Engineer: The target is the flagellar motor switch protein FliG: MAEIFNNFDRQTESRFVAALEERNRESAERIRALMFVFEDLNKLDPGGVQTLLRAVEKDQLALALKGSSDALRDMFMSNMSERAAKIMRDDMDSMGPVRLKDVDTAQMAMVQVAKDLAAKGEIMLAGQGGDDELIY

The starting nanobody, numbered sequentially along its chain, is: EVQLVESGGGLVQPGGSLRLSCAASDYTFSRYDMGWYRQAPGKGREFVAAISSSGNTDYADSVKGRFTISRDNSKNTVYLQMNSLRAEDTAVYYCAASKWFLEPPDYWGQGTQVTVSS

Predicted complex (target, then binder):
Amino acid sequence: MAEIFNNFDRQTESRFVAALEERNRESAERIRALMFVFEDLNKLDPGGVQTLLRAVEKDQLALALKGSSDALRDMFMSNMSERAAKIMRDDMDSMGPVRLKDVDTAQMAMVQVAKDLAAKGEIMLAGQGGDDELIY
Amino acid sequence: EVQLVESGGGLVQPGGSLRLSCAASDYTFSRYDMGWYRQAPGKGREFVAAISSSGNTDYADSVKGRFTISRDNSKNTVYLQMNSLRAEDTAVYYCAASKWFLEPPDYWGQGTQVTVSS
Repeated sequence: MAEIFNNFDRQTESRFVAALEERNRESAERIRALMFVFEDLNKLDPGGVQTLLRAVEKDQLALALKGSSDALRDMFMSNMSERAAKIMRDDMDSMGPVRLKDVDTAQMAMVQVAKDLAAKGEIMLAGQGGDDELIY
Repeated sequence: EVQLVESGGGLVQPGGSLRLSCAASDYTFSRYDMGWYRQAPGKGREFVAAISSSGNTDYADSVKGRFTISRDNSKNTVYLQMNSLRAEDTAVYYCAASKWFLEPPDYWGQGTQVTVSS
């Protein structure tokens, strides 16, 4: 149920943004940046990941990763030392069951930290006008 | 801003014990992962023990079973109980803190000397 619902939302998002690009690329770029979701963090380079890791609160990171894909969790863990990753995994295991609402809140907060860092020019987010594509 | 102050170092005979303390100045101490590192003369700084904000611990293999890290969040203090000390444990011991044990840690103490000698 949730997986099907999530896939539908992404198709709708893509079509909406594409329609805006036809009419106004600057507005489409702004909306695309606002629609950046937690799983899009997989697009950060290692330097961006490490900058983000130092900026987020630990409790938020742990909650966000409990609800993340395995690929995204492994990406963050591989940008830690083996010791830091072990401690983080142990802390996540110690949390036990968590509410989906708390995971969603933590993921949204972490995305907001990433957006704030990108606004300062400290990291680069996908869809922020990168890749040499001009926004008209 | 976190300031870390170590104490409890000194001279001890092989097989003896010492307890190191590290007091933190920041009221947000409970949110930090804490660790102990050590540096012998002419060597690099090496990991000794860590304790997470949740109480999970990790130890270097060379000290496992002999050293115990603990924390008291009400006193903003982390401890290292060192038992069965050996000459190779001689070093300056540093307390360290980070939000979630990133290396290098965000904050370091100034260190306390531990000397194990007959």

The structures and binding effects here all come from computation, not measurement.

The first step is S52→H/P104→Q. The binder's S52, in CDR2, hydrogen-bonds to target D91, while its P104, in CDR3, only grazes target R54. What happens?

Analyst: The pair is predicted to impair binding severely, so the starting design remains the baseline. The variant cannot be placed reliably on FliG. Histidine may be too bulky to replace serine beside D91, but either mutation could contribute.

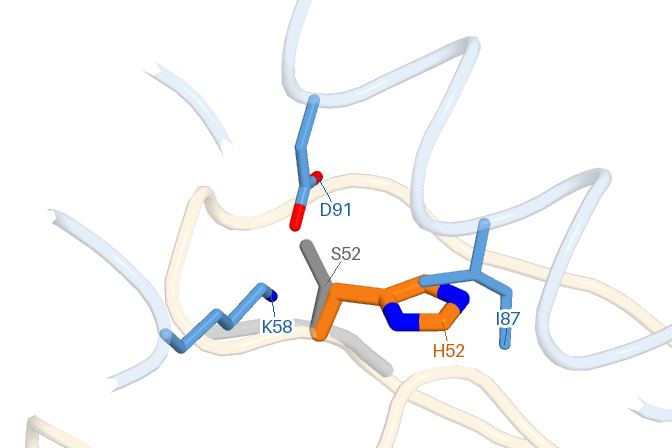
S52→H is overlaid on the earlier pose, with the old side chain gray, the new one orange, and target K58, I87 and D91 blue. The close-ups each come from a single predicted structure, whose polar contacts are dashed; only those that persist from model to model count as bonds in the text.

Engineer: What about S52→D/T57→V? That changes the same serine and CDR2's T57, which lightly brushes target K86.

Analyst: Predicted binding is again greatly impaired, and the pose is uncertain. An aspartate at binder position 52 would plausibly repel target D91.

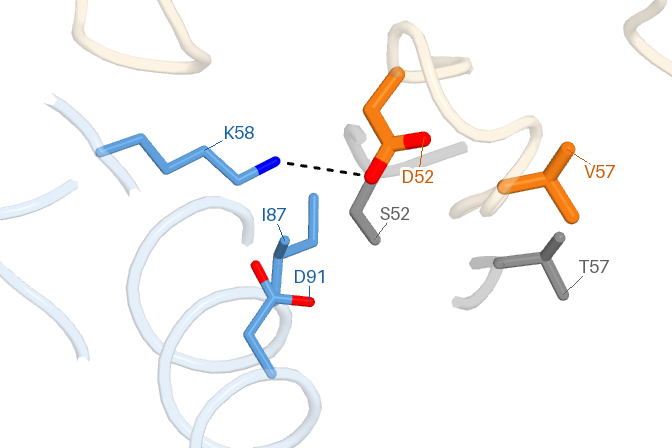
S52→D/T57→V is shown with target K58, I87 and D91.

Engineer: And S52→D/S53→D? These serines hydrogen-bond to target D91 and K58, respectively.

Analyst: This is predicted to impair binding. No dependable pose emerges, but any attraction to target K58 may be outweighed by bringing more acids near target D59 and D91.

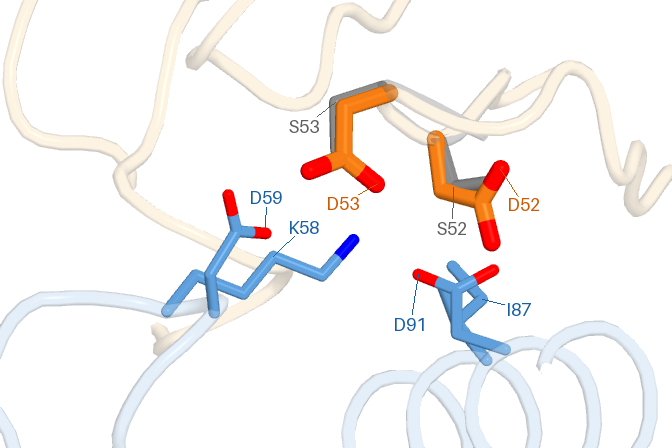
S52→D/S53→D is overlaid on the earlier pose beside target K58, D59 and D91.

Engineer: Next is S54→R/N56→K in CDR2. S54 just reaches target D91. N56 rests against target D90 and hydrogen-bonds to its backbone, as well as to D91 and S94.

Analyst: Binding is expected to be impaired, and the new contacts are uncertain. Positive charges look suited to this acidic patch, but perhaps cannot replace a short amide that both donates and accepts hydrogen bonds.

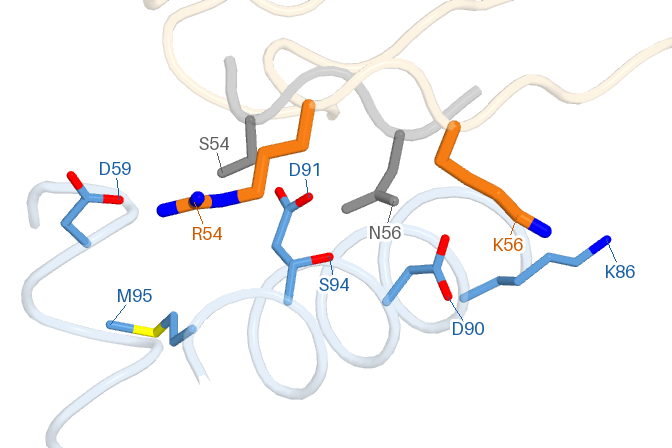
S54→R/N56→K appears with target D59, D90, D91 and S94.

Engineer: How does S52→R/D58→L/L102→Y fare? Besides the serine bonded to target D91, it replaces binder D58, salt-bridged to target R83 and K86, and CDR3's L102, which leans on target R54.

Analyst: The prediction is a large impairment of binding, without a trustworthy pose. Leucine cannot form those salt bridges, and arginine may crowd the serine's site, though the effects cannot be separated.

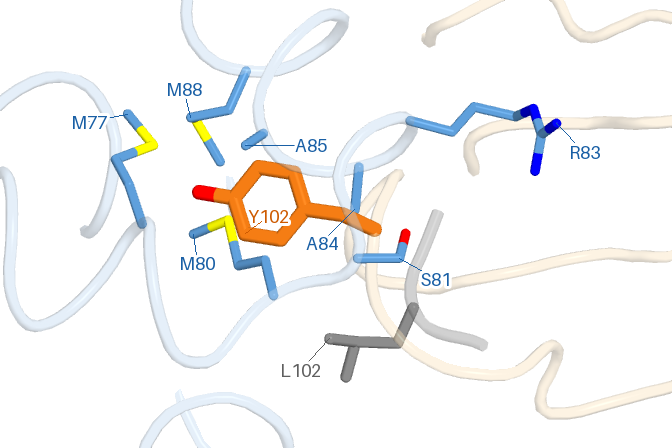
L102→Y is overlaid on the earlier pose near target M80, R83 and A84.

Engineer: Take S52→E/T57→V, again changing the binder residues beside target D91 and K86.

Analyst: Modelled binding is sharply impaired, with no reliable placement. Glutamate reaches farther than aspartate but probably meets the same repulsion from D91.

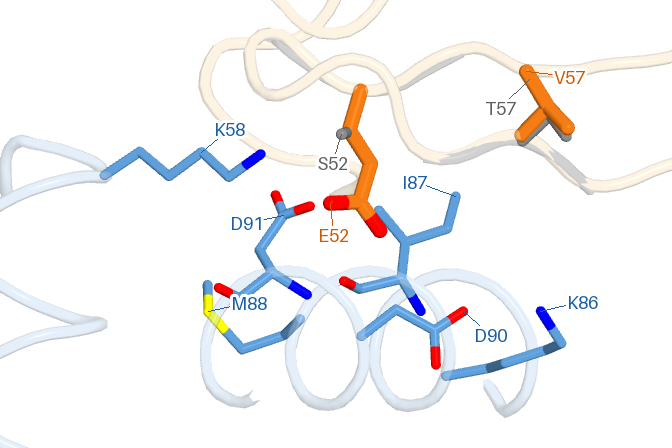
S52→E/T57→V is overlaid on the earlier pose with target K86, I87 and D91.

Engineer: In CDR3, what does W100→N/E103→T do? W100 nestles among target L53, K58, L61, M80 and M88 and hydrogen-bonds to the L53 backbone. E103 forms a salt bridge with target R83.

Analyst: It is predicted to impair binding. N100 hydrogen-bonds to the backbone of target L53 and V56, and T103 lies against target R54. These contacts probably fail to repay the lost hydrophobic burial and salt bridge.

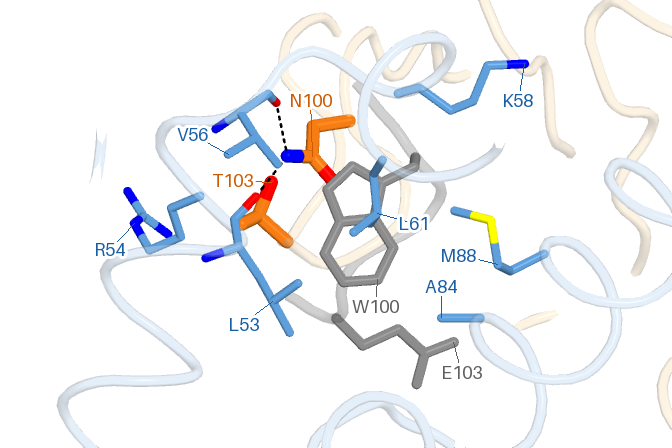
W100→N/E103→T is shown among target L53, R54, V56 and M88.

Engineer: What about R31→Y/N56→E? Binder R31, in CDR1, forms a salt bridge with target E57, and N56 holds the hydrogen bonds to target D90, D91 and S94.

Analyst: Binding is predicted to be heavily impaired, and the pose is too uncertain to read. Glutamate would lose the amide's hydrogen-bond donor and likely repel the two target aspartates. Giving up the salt bridge could add to the cost.

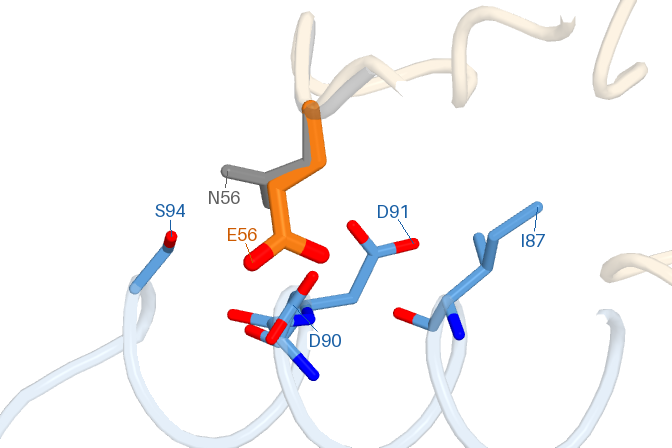
N56→E is overlaid on the earlier pose beside target D90, D91 and S94.

Engineer: Then D58→E/W100→Y? That replaces the CDR2 aspartate bridging target R83 and K86, and the tryptophan in the hydrophobic patch.

Analyst: Together they are predicted to improve binding, and both enter the baseline. Y100 keeps the bond to the target's L53 backbone and contacts its V56, K58, L61 and M88. Binder E58 retains the K86 bridge and touches target I87, although it loses the R83 bridge and approaches acidic D90. Binder F101 also gains contact with target A84, and E103 hydrogen-bonds to target S81. A smaller ring may let CDR3 settle more closely, but neither mutation can take sole credit.

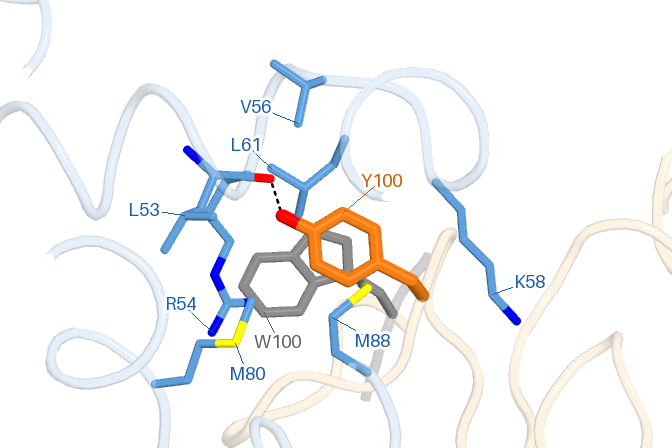
W100→Y is shown with target L53, V56, K58, L61 and M88.

Engineer: The next step is S54→H/F101→L/E103→D. Binder S54 skims target K58 and D91, and F101 lies on target R83, A84 and I87. E103 has its hydrogen bond to target S81 and its bridge to R83.

Analyst: Predicted binding improves, and all three are carried forward. H54 rests on target D91, while D103 keeps both polar interactions. L101 faces a different surface, target L53, K58 and M80. Binder Y100 gives up its L53 backbone bond and lies along target A55, V56 and E57, and binder K99 gains a backbone-to-backbone hydrogen bond with target K58. CDR3 seems to rearrange so that leucine takes over part of the hydrophobic patch, though each mutation's share is unknown.

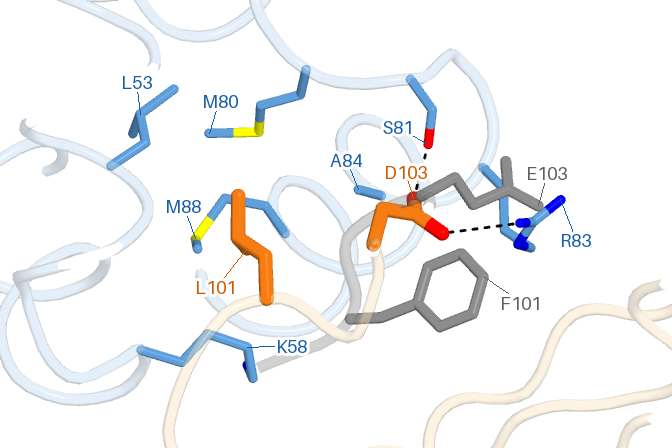
F101→L/E103→D appears with target L53, K58, M80, S81 and R83.

Engineer: What if E58→D/L101→F restores two starting residues? Binder E58 now touches target R83, K86 and I87 and bridges to K86, while L101 sits against target L53, K58 and M80.

Analyst: That is predicted to impair binding greatly. D58 still touches target K86 and I87 but has no salt bridge, and F101 contacts only target L53. Binder K99 loses its backbone bond, although binder D106 gains a bridge to target R54. Residues that served the starting arrangement may not suit this one, with aspartate too short and phenylalanine too bulky.

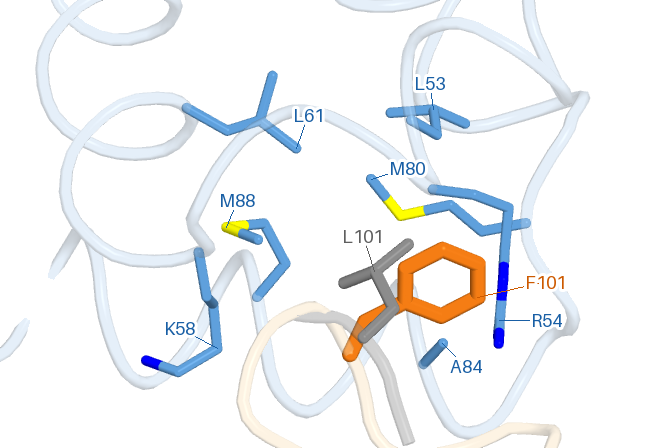
L101→F is shown among target L53, K58, L61 and M80.

Engineer: And H54→N/Y100→I? The histidine leans on target D91, and the tyrosine covers target A55, V56 and E57.

Analyst: A large impairment of binding is predicted. N54 still touches D91, while I100 turns toward target L53, K58, L61 and M88. Binder L101 loses target M80, and binder N56 and K99 lose their bonds to the target backbone. New CDR3 contacts with target R54 and E57 apparently do not compensate. Isoleucine may compete with its neighbour for the hydrophobic patch and unsettle the loop.

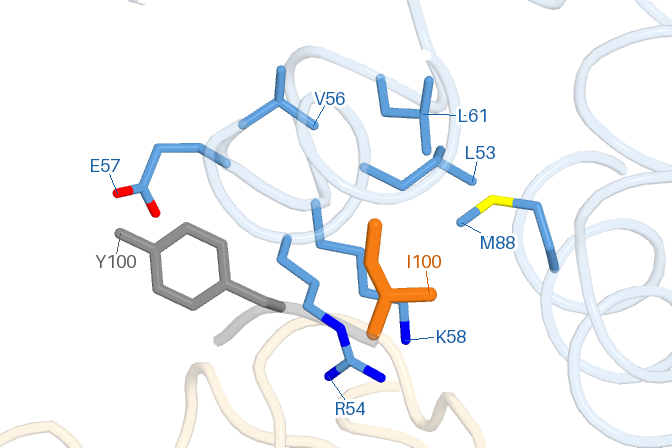
Y100→I appears with target L53, V56, E57, K58, L61 and M88.

Engineer: How about N56→H/D103→E? N56 bonds to the target's D90 backbone, D91 and S94, and D103 engages target S81 and R83.

Analyst: Computed binding is severely impaired, and the pose shifts. H56 keeps the D91 and S94 bonds but loses the one to the D90 backbone. E103 retains only the R83 bridge. Binder Y100 moves toward target K58 and L61, and K99 again loses its backbone bond. The larger ring at position 56 may be what displaces the binder, but this step does not isolate it.

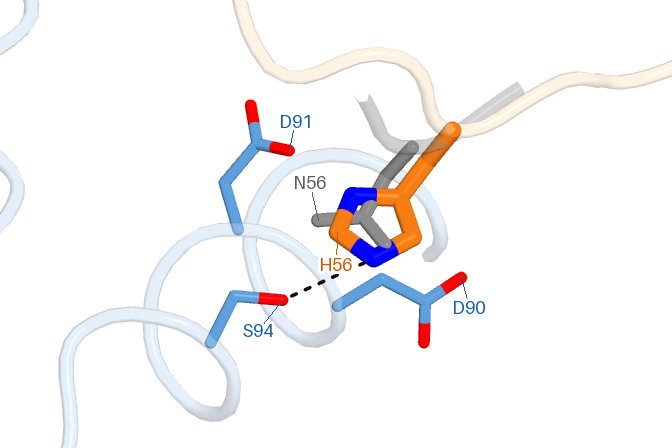
N56→H is shown with target D90, D91 and S94.

Engineer: Now consider L101→I/D103→E. The leucine contacts target L53, K58 and M80, and the aspartate hydrogen-bonds to target S81 and bridges to R83.

Analyst: This pair is predicted to improve binding and joins the baseline. I101 keeps target L53 and M80. E103 preserves both polar interactions and also lies against S81 and R83. Binder L102 gains contact with target R83 and A84, and S52 with target I87, while E58 leaves R83. Closer packing along this part of the target may explain the gain. Since glutamate is tolerated at 103 here, histidine at 56 looks the likelier cause of the previous result.

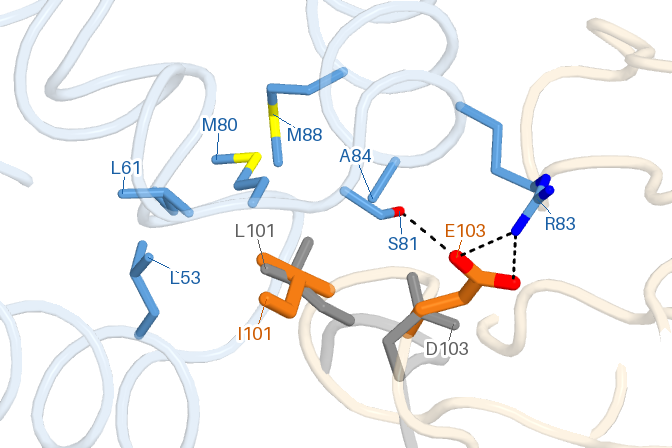
L101→I/D103→E appears with target L53, M80, S81, R83 and A84.

Engineer: What does N56→K/T57→Y do? N56 still has its bonds to target D90, D91 and S94, and T57 only just meets target I87.

Analyst: It is expected to impair binding. K56 rests on D90 without any of those hydrogen bonds, and Y57 still hardly reaches I87. The lost bonds are the probable cost, with the larger neighbour adding little.

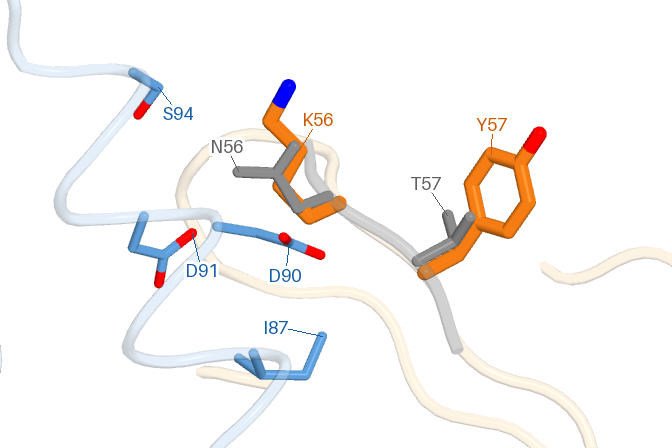
N56→K/T57→Y is shown with target I87, D90, D91 and S94.

Engineer: And S52→E/L102→I? The serine touches target I87 and bonds to D91, and the leucine lies on target R83 and A84.

Analyst: Predicted binding is greatly impaired, and no pose can be trusted. Repulsion from D91 is again plausible. Every replacement of binder S52 accompanies a predicted loss, although none is made alone.

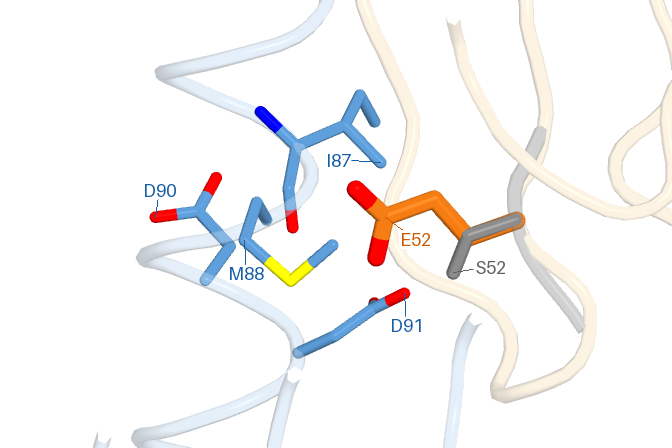
S52→E is overlaid on the earlier pose near target I87, D90 and D91.

Engineer: Which design comes out best overall?

Analyst: The baseline carrying S54→H/D58→E/W100→Y/F101→I, with position 103 back at its original glutamate. It is predicted to bind far better than the starting design, and its interface is modelled with confidence. Its sequence is: EVQLVESGGGLVQPGGSLRLSCAASDYTFSRYDMGWYRQAPGKGREFVAAISSHGNTEYADSVKGRFTISRDNSKNTVYLQMNSLRAEDTAVYYCAASKYILEPPDYWGQGTQVTVSS

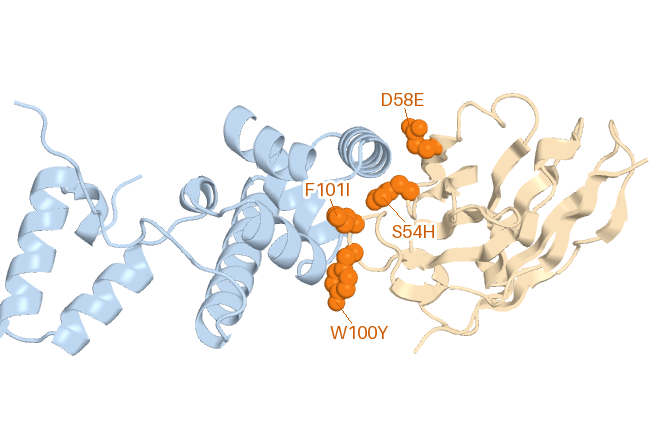
The final complex shows the target in pale blue and the binder in pale orange, with side chains that differ from the start as orange spheres.

Engineer: So what does FliG want from a binder?

Analyst: In CDR2, the predictions favor small, neutral hydrogen-bonding residues facing the target's acidic patch: S52 for target D91, and N56 for the target's D90 backbone, D91 and S94. Histidine fits at binder position 54, between target D59 and D91. Acids belong opposite the target's bases, with binder D33 at target K58, binder E58 at target K86 and binder E103 at target R83.

In CDR3, they favor tyrosine at 100 lying along target R54 to E57, a branched aliphatic residue at 101 against target L53 and M80, and leucine at 102 on target R83 and A84.

They argue against bulky or charged residues at binder positions 52 and 56, even when the charge looks complementary. They also disfavor losing the aromatic ring at 100, or restoring aspartate at 58 together with phenylalanine at 101 once CDR3 has rearranged. Because the mutations come in groups, each preference for a single position remains an inference.